Target, the PH domain of probable Rho-type GTPase-activating protein 2 from Schizosaccharomyces pombe: HAQKEGVLLKYIENSGLVSRYFYLKDNILYFAENRNSPVLGTIHLKDAQVNRYNANLPIFSIIDPPHEFLTGENYQSAFVIQEKQTETRTGTATVHVLLARDVEDQKSWLRAILRQVP

Starting design, a 92-residue minibinder: NKEDEKALKKVHKLRKRARKAIKKAIKGEDVSLEELKEIYEEVEKAIEKMLPKIIKAGKSGKDPILEMLFKIYYNVAKRYAKALEEVIKELQ

Backbone model:
């Protein structure tokens, strides 16, 4: 049973900004194409760094920020998760730029996610 | 919605092509006026296709995330159309 679930926009370098269904269980954030689809991937929250979007975040030395999509109003709804580097989870695959539907949705997601970051 | 996601992916690829062409033109590198005009026409076509989808999604209210997504791509496409128009004028 998910602690929080819903649709977020996720930046994927070769696909751009895409819609994904996310659900949070314990300290893993799962995402799929839509609610009833197989899991496409996971974001591991243990020791992760979670921030509101800021183009100056250190993680943007690893990937280029998607600044063209994050302007004006939607900039304030964006947040970034960087997973802890491990032997199997490294590099650009560990950096996730997410966009919530509005600022209140973003705050709700951040609150739920930050409870799971030890 | 697979059809909408596929359409937006095509717009993303078009955006990358436009960005590359504009950068070449600004740097004075090898890019033809014909290529710039071709990209401009494709960007304008993409804008035309997205606008009705934004209006329809706004009226229905059923999928606010999809509406937001199309608005983001629409605004990006509009900026690239303006940039292409300016570069094309300079090369004519």
């Amino acid at each position: 049973h998910a602690q929080k679930e819903g649709v977020l926009l996720k930046y994927i370098e070769n696909s751009g900004l895409v819609s994904r269904y996310f659900y949070l269980k314990d300290n893993i954030l799962y995402f799929a194409e839509n609610r009833n689809s197989p899991v496409l991937g996971t974001i591991h929250l243990k020791d992760a760094q979670v921030n509101r979007y800021n183009a100056n975040l250190p993680i943007f030395s690893i990937i280029d920020p998607p600044h063209e999509f994050l302007t004006g109003e939607n900039y304030q709804s964006a947040f970034v998760i960087q997973e802890k580097q491990t032997e199997t989870r490294t590099g650009t695959a560990t950096v996730h730029v997410l966009l919530a539907r509005d600022v209140e949705d973003q705050k709700s997601w951040l609150r739920a996610i930050l409870r799971q970051v030890p | 919605n697979k059809e909408d996601e596929k359409a937006l992916k095509k717009v993303h690829k078009l955006r990358k092509r436009a960005r590359k062409a504009i950068k070449k033109a600004i740097k004075g590198e090898d890019v033809s006026l014909e290529e710039l005009k071709e990209i401009y026409e494709e960007v304008e076509k993409a804008i035309e296709k997205m606008l009705p989808k934004i209006i329809k999604a706004g009226k229905s209210g059923k999928d606010p995330i999809l509406e937001m997504l199309f608005k983001i791509y629409y605004n990006v496409a509009k900026r690239y159309a303006k940039a292409l128009e300016e570069v094309i004028k300079e090369l004519q």

The site ran across the target's strand residues V7 to L9, Y11, S15 to R20 and L99, and took in helical E68, F69 and N74 along with loop residues such as N14, E33 and R101. The binder met it with helices 1 and 3. From helix 1, E5 formed a salt bridge with target R20, R15 formed another with target E68, and H12 lay against target S15, G16 and F69. From helix 3, I65, M68, L69, I72 and Y73 covered a largely nonpolar surface including target L9, L17, F69 and L99, while R79 and Y80 hydrogen-bonded to target E68.

All structures and binding outcomes here were computed, and none was measured. Each variant carried one swap and was compared with the reference, the best design up to that point.

## Variant 1: H12->Y

Per the model, H12->Y in helix 1 probably enhanced recognition of the target. The histidine had hydrogen-bonded to the backbone of target E13 and G16. Tyrosine gave up those bonds for one to target Y11, kept the contacts with S15, G16 and F69, and also reached N14. Its longer ring may have covered this patch better while still offering a polar tip. The variant became the reference.

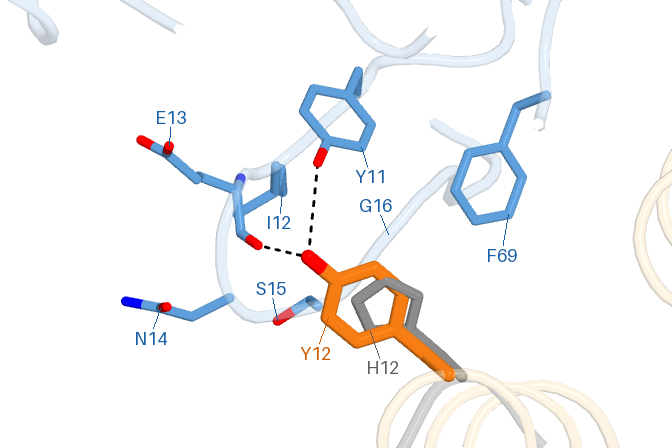
Binder swap H12->Y, with the old side chain in gray, the new one in orange, and target Y11 through G16 and F69 in blue. Each close-up shows one of several predicted models, with close polar atoms joined by dashes; the text follows the consensus of the predictions, so the two can differ.

## Variant 2: V76->K

The binding outlook for V76->K in helix 3 was strongly negative. Valine had rested against target F69. With lysine, the complex could not be placed reliably, so there were no new contacts to read. A long, charged chain was plausibly a poor substitute for a compact nonpolar one beside that ring. The reference stood.

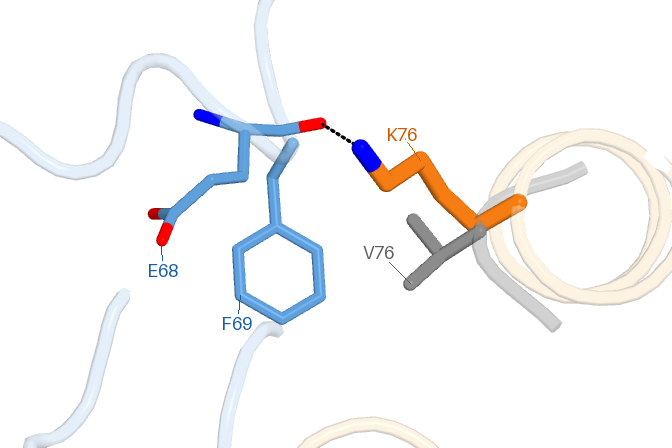
Binder swap V76->K near target E68 and F69.

## Variant 3: R15->F

If tested, R15->F in helix 1 would be expected to come out far ahead of the reference. Arginine had paired with target E68 and leaned on F69, whereas phenylalanine only grazed both. Binder Y80 also stopped packing against E68. These contacts did not explain the gain, though they suggested that the salt bridge was dispensable. The swap was carried forward alongside Y12.

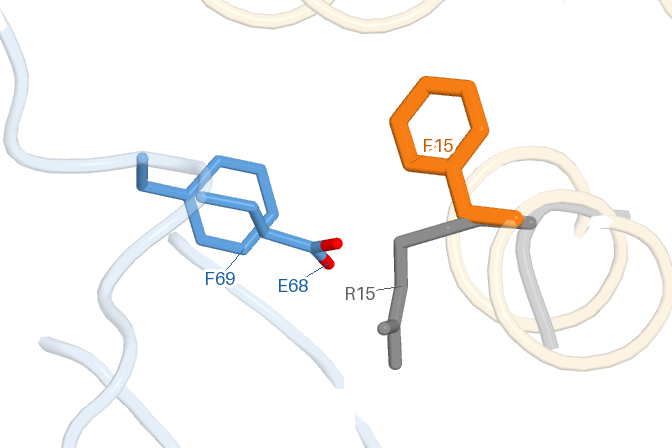
Binder swap R15->F beside target E68 and F69.

## Variant 4: M68->K

Modeled next was M68->K in helix 3, which appeared to leave binding essentially unaffected. Methionine had lain across target L9, L99 and R101. Lysine kept L9 and R101, lost L99, and hydrogen-bonded to target S77 and the R101 backbone, while binder P64 also came against R101. Its hydrocarbon stem probably stood in for methionine while its amine found polar partners. Methionine was retained.

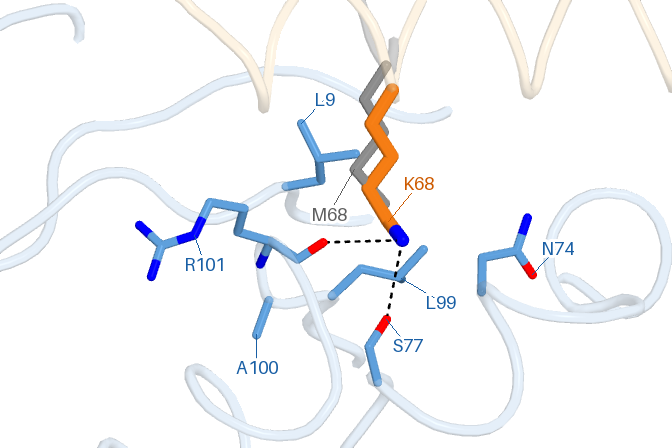
Binder swap M68->K among target L9, S77, L99 and R101.

## Variant 5: K9->F

Benchmarked against the reference, K9->F in helix 1 ranked about equally for predicted binding. Lysine and phenylalanine each touched only target S15. A small polar serine presumably offered the ring little extra surface to bury. The swap was not kept.

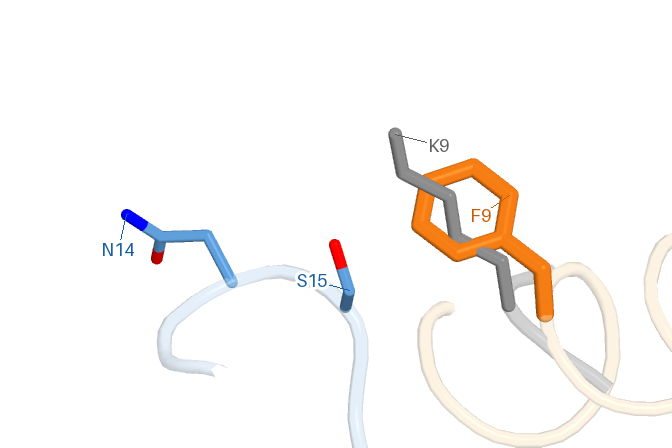
Binder swap K9->F next to target N14 and S15.

## Variant 6: K16->T

Per the model, K16->T in helix 1 probably left recognition of the target intact. Lysine had donated a hydrogen bond to target N14, and the shorter threonine made no lasting contact. That bond seemed to be worth little, as is common where water can take a partner's place. The reference was unchanged.

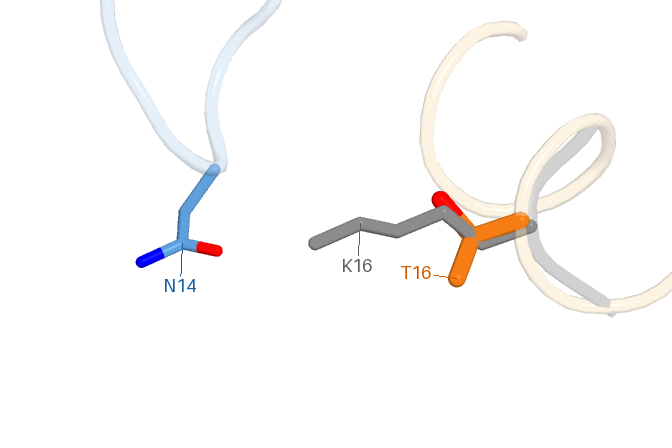
Binder swap K16->T near target N14.

## Variant 7: L69->V

For L69->V in helix 3, the computed outlook was a steep fall in binding. Leucine had spanned target L9 and L17, but valine, a carbon shorter, reached only L9. In helix 1, binder K2 lost target E33, and E5 lost both V18 and its salt bridge to R20. New contacts from binder F15 to target F69 and from binder Y80 to target E68 did not compensate. The smaller side chain may have let the whole binder shift. Leucine stayed.

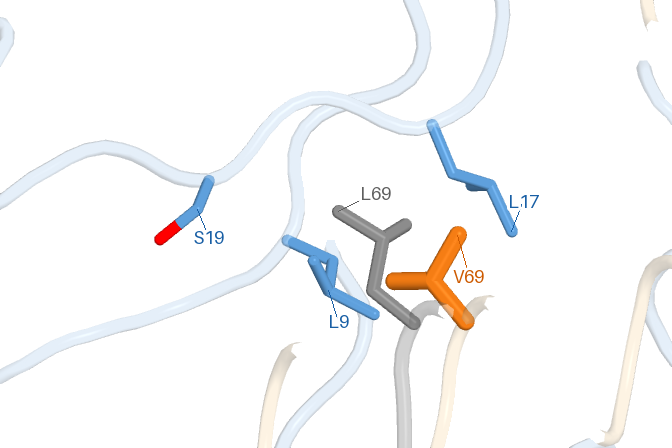
Binder swap L69->V with target L9, L17 and S19.

## Variant 8: L69->R

In a test, L69->R should land far behind the reference, by prediction. Arginine touched target L9 and V18 and hydrogen-bonded to the L17 backbone, but no longer packed against L17 as leucine had. Binder M68 gained target A100, while K2 and E5 lost the same contacts as with valine. Length and a hydrogen bond apparently could not replace a nonpolar fit between the target's leucines. The swap was discarded.

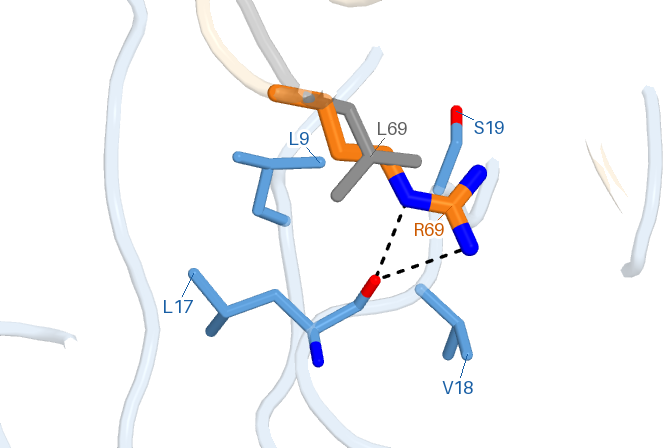
Binder swap L69->R with target L9 and L17 through S19.

## Variant 9: L69->I

The modeled swap L69->I appeared to impair binding, though less severely than valine or arginine. Isoleucine kept target L9 but exchanged L17 for V18, and binder I65 lost its own contact with L9. Isoleucine matches leucine in size and oiliness but branches nearer the backbone, so shape seemed to matter here too. The reference kept leucine.

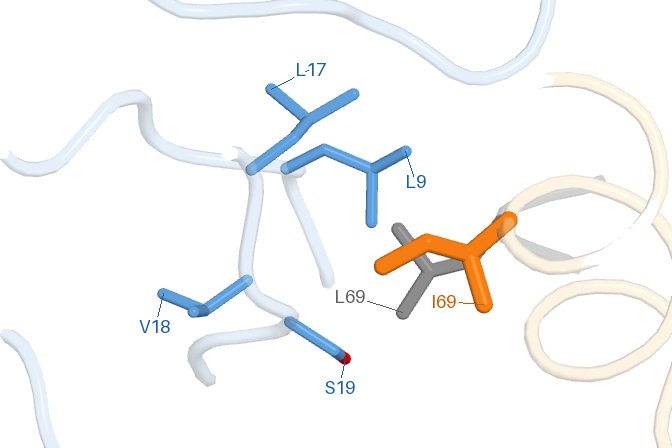
Binder swap L69->I with target L9 and L17 through S19.

## Variant 10: F15->Y

Set against the reference, F15->Y ranked about level for computed binding. Like phenylalanine, tyrosine just brushed target E68 and F69, and its hydroxyl found no partner on the target. Binder M68 lost contact with target L9 at no evident cost. Either ring seemed acceptable, and phenylalanine remained.

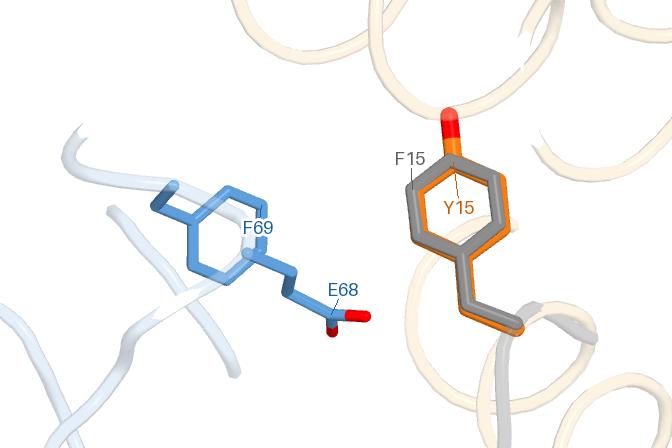
Binder swap F15->Y beside target E68 and F69.

## Variant 11: V76->N

According to the model, V76->N probably impaired recognition of the target. In the current reference, valine sat against both target E68 and F69. Asparagine kept F69 and traded the E68 packing for a hydrogen bond to that residue's backbone. Binder Y12 and F15 gained contact with E68, and F15 with F69, but binder Y80 lost its hydrogen bond to E68 and K2 left target E33. Together with the lysine result, this suggested that the position preferred a nonpolar side chain. Valine was retained.

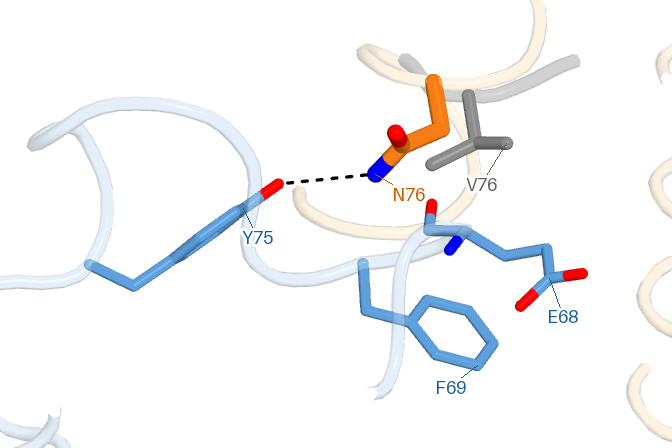
Binder swap V76->N with target E68, F69 and Y75.

## Variant 12: L69->A

The predicted binding outlook for L69->A was sharply negative. Alanine's methyl group touched target L9 but fell short of L17. Binder F15 gained target F69, and K2 lost target E33. Every replacement tried here had given up leucine's packing against target L17, making that the likeliest shared cause of the losses. The reference stood.

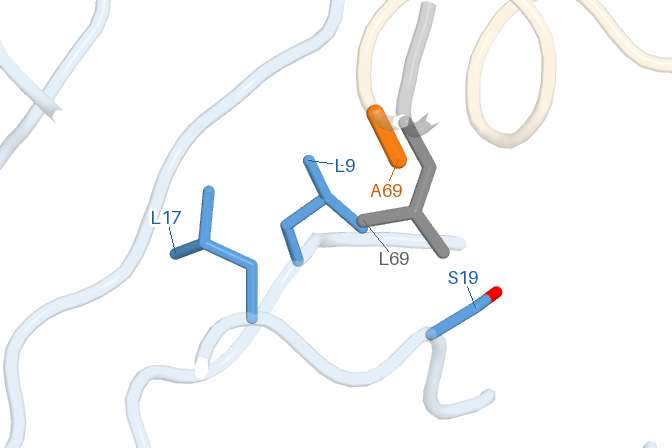
Binder swap L69->A with target L9, L17 and S19.

## Variant 13: K16->Y

Were K16->Y tested, it would be expected to finish level with the reference. The hydrogen bond from lysine to target N14 disappeared, and tyrosine formed no stable contact in its place. With a small and a large replacement both neutral, the position looked peripheral. Lysine stayed.

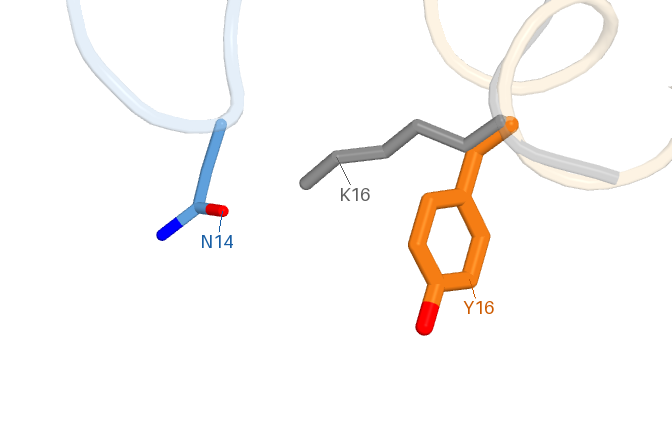
Binder swap K16->Y near target N14.

## Variant 14: I65->M

As modeled, I65->M in helix 3 appeared to enhance binding. Isoleucine had met target V7, L9 and R101, and methionine held all of these while adding L8. Its longer, unbranched chain probably settled more closely along the strand without giving up nonpolar character. This variant became the reference.

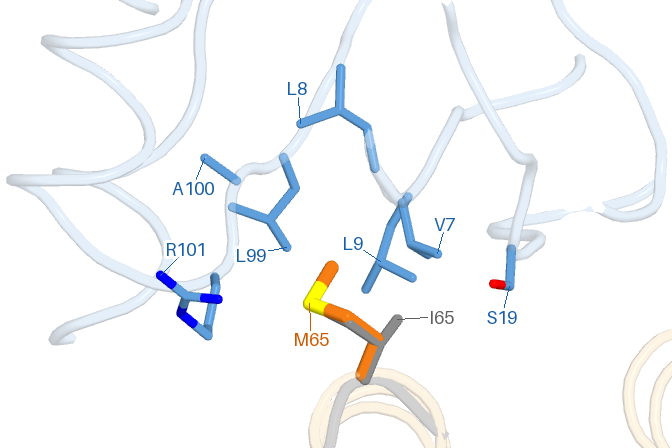
Binder swap I65->M with target V7, L8, L9 and R101.

## Variant 15: I72->F

Benchmarked against the reference, I72->F in helix 3 ranked lower for predicted binding. Isoleucine had contacted target L17 and F69. Phenylalanine kept both and spread to L9, N74 and L99, and binder Y80 regained its packing on target E68. The added contacts did not account for the decline, although a rigid ring may have crowded a space that isoleucine already filled. The swap was dropped.

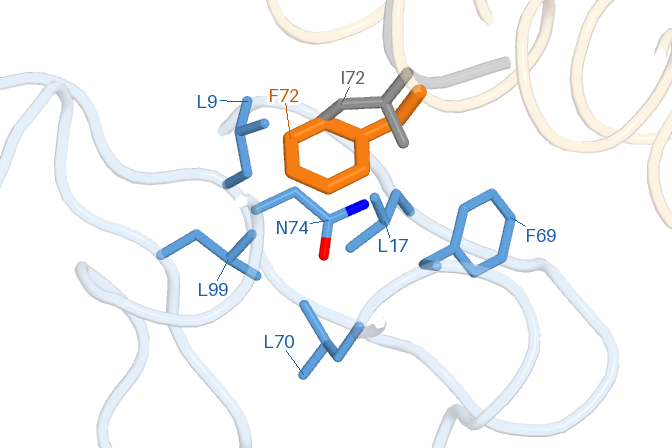
Binder swap I72->F among target L9, L17, F69, N74 and L99.

## Variant 16: M68->L

Per the model, M68->L probably left recognition about where it was. In this reference, methionine touched target L99 and R101, while leucine touched L9 and R101. As with lysine, the contact with R101 survived and the loss of L99 seemed harmless. Methionine was kept.

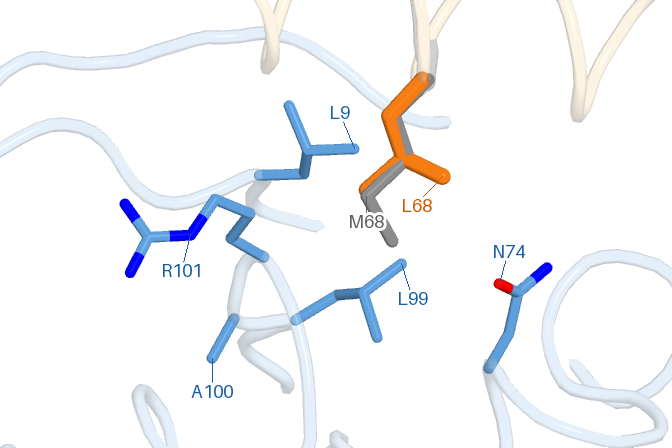
Binder swap M68->L with target L9, L99 and R101.

## The resulting design

The best design was variant 14, which combined H12->Y, R15->F and I65->M. It ranked far above the start for predicted binding, and its interface was modeled with confidence.

Final sequence: NKEDEKALKKVYKLFKRARKAIKKAIKGEDVSLEELKEIYEEVEKAIEKMLPKIIKAGKSGKDPMLEMLFKIYYNVAKRYAKALEEVIKELQ

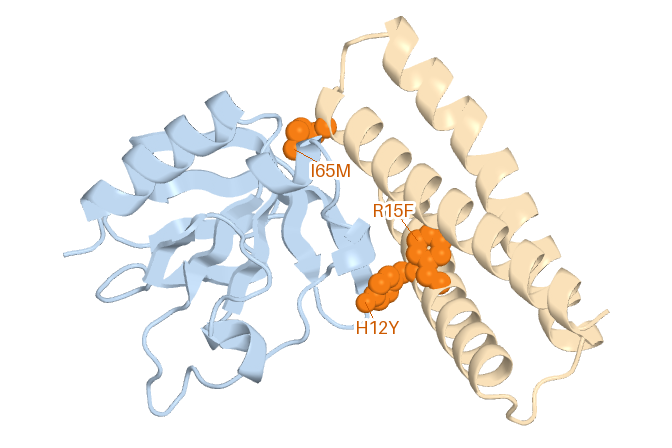
The final complex, with the target in pale blue, the binder in pale orange, and the side chains that differ from the start as orange spheres.

## What the target favored

The predictions favored a well-fitted nonpolar face on binder helix 3: methionine at 65 along target V7 to L9, leucine at 69 bridging target L9 and L17, isoleucine at 72 against target L17 and F69, and valine at 76 beside target E68 and F69. Around these, binder Y73 hydrogen-bonded to the target's L17 backbone, R79 and Y80 to target E68, and E5 paired with target R20, though none was swapped to test its worth.

On helix 1, the predictions preferred tyrosine to histidine at 12 and an aromatic ring to arginine at 15, the latter for reasons the contacts left unclear. Binder positions 9, 16 and 68 tolerated every swap tried. The changes to avoid were a shorter, differently branched or charged side chain at 69, a polar or charged one at 76, and a bulky ring at 72. Extra contacts or hydrogen bonds alone were no guide to better predicted binding.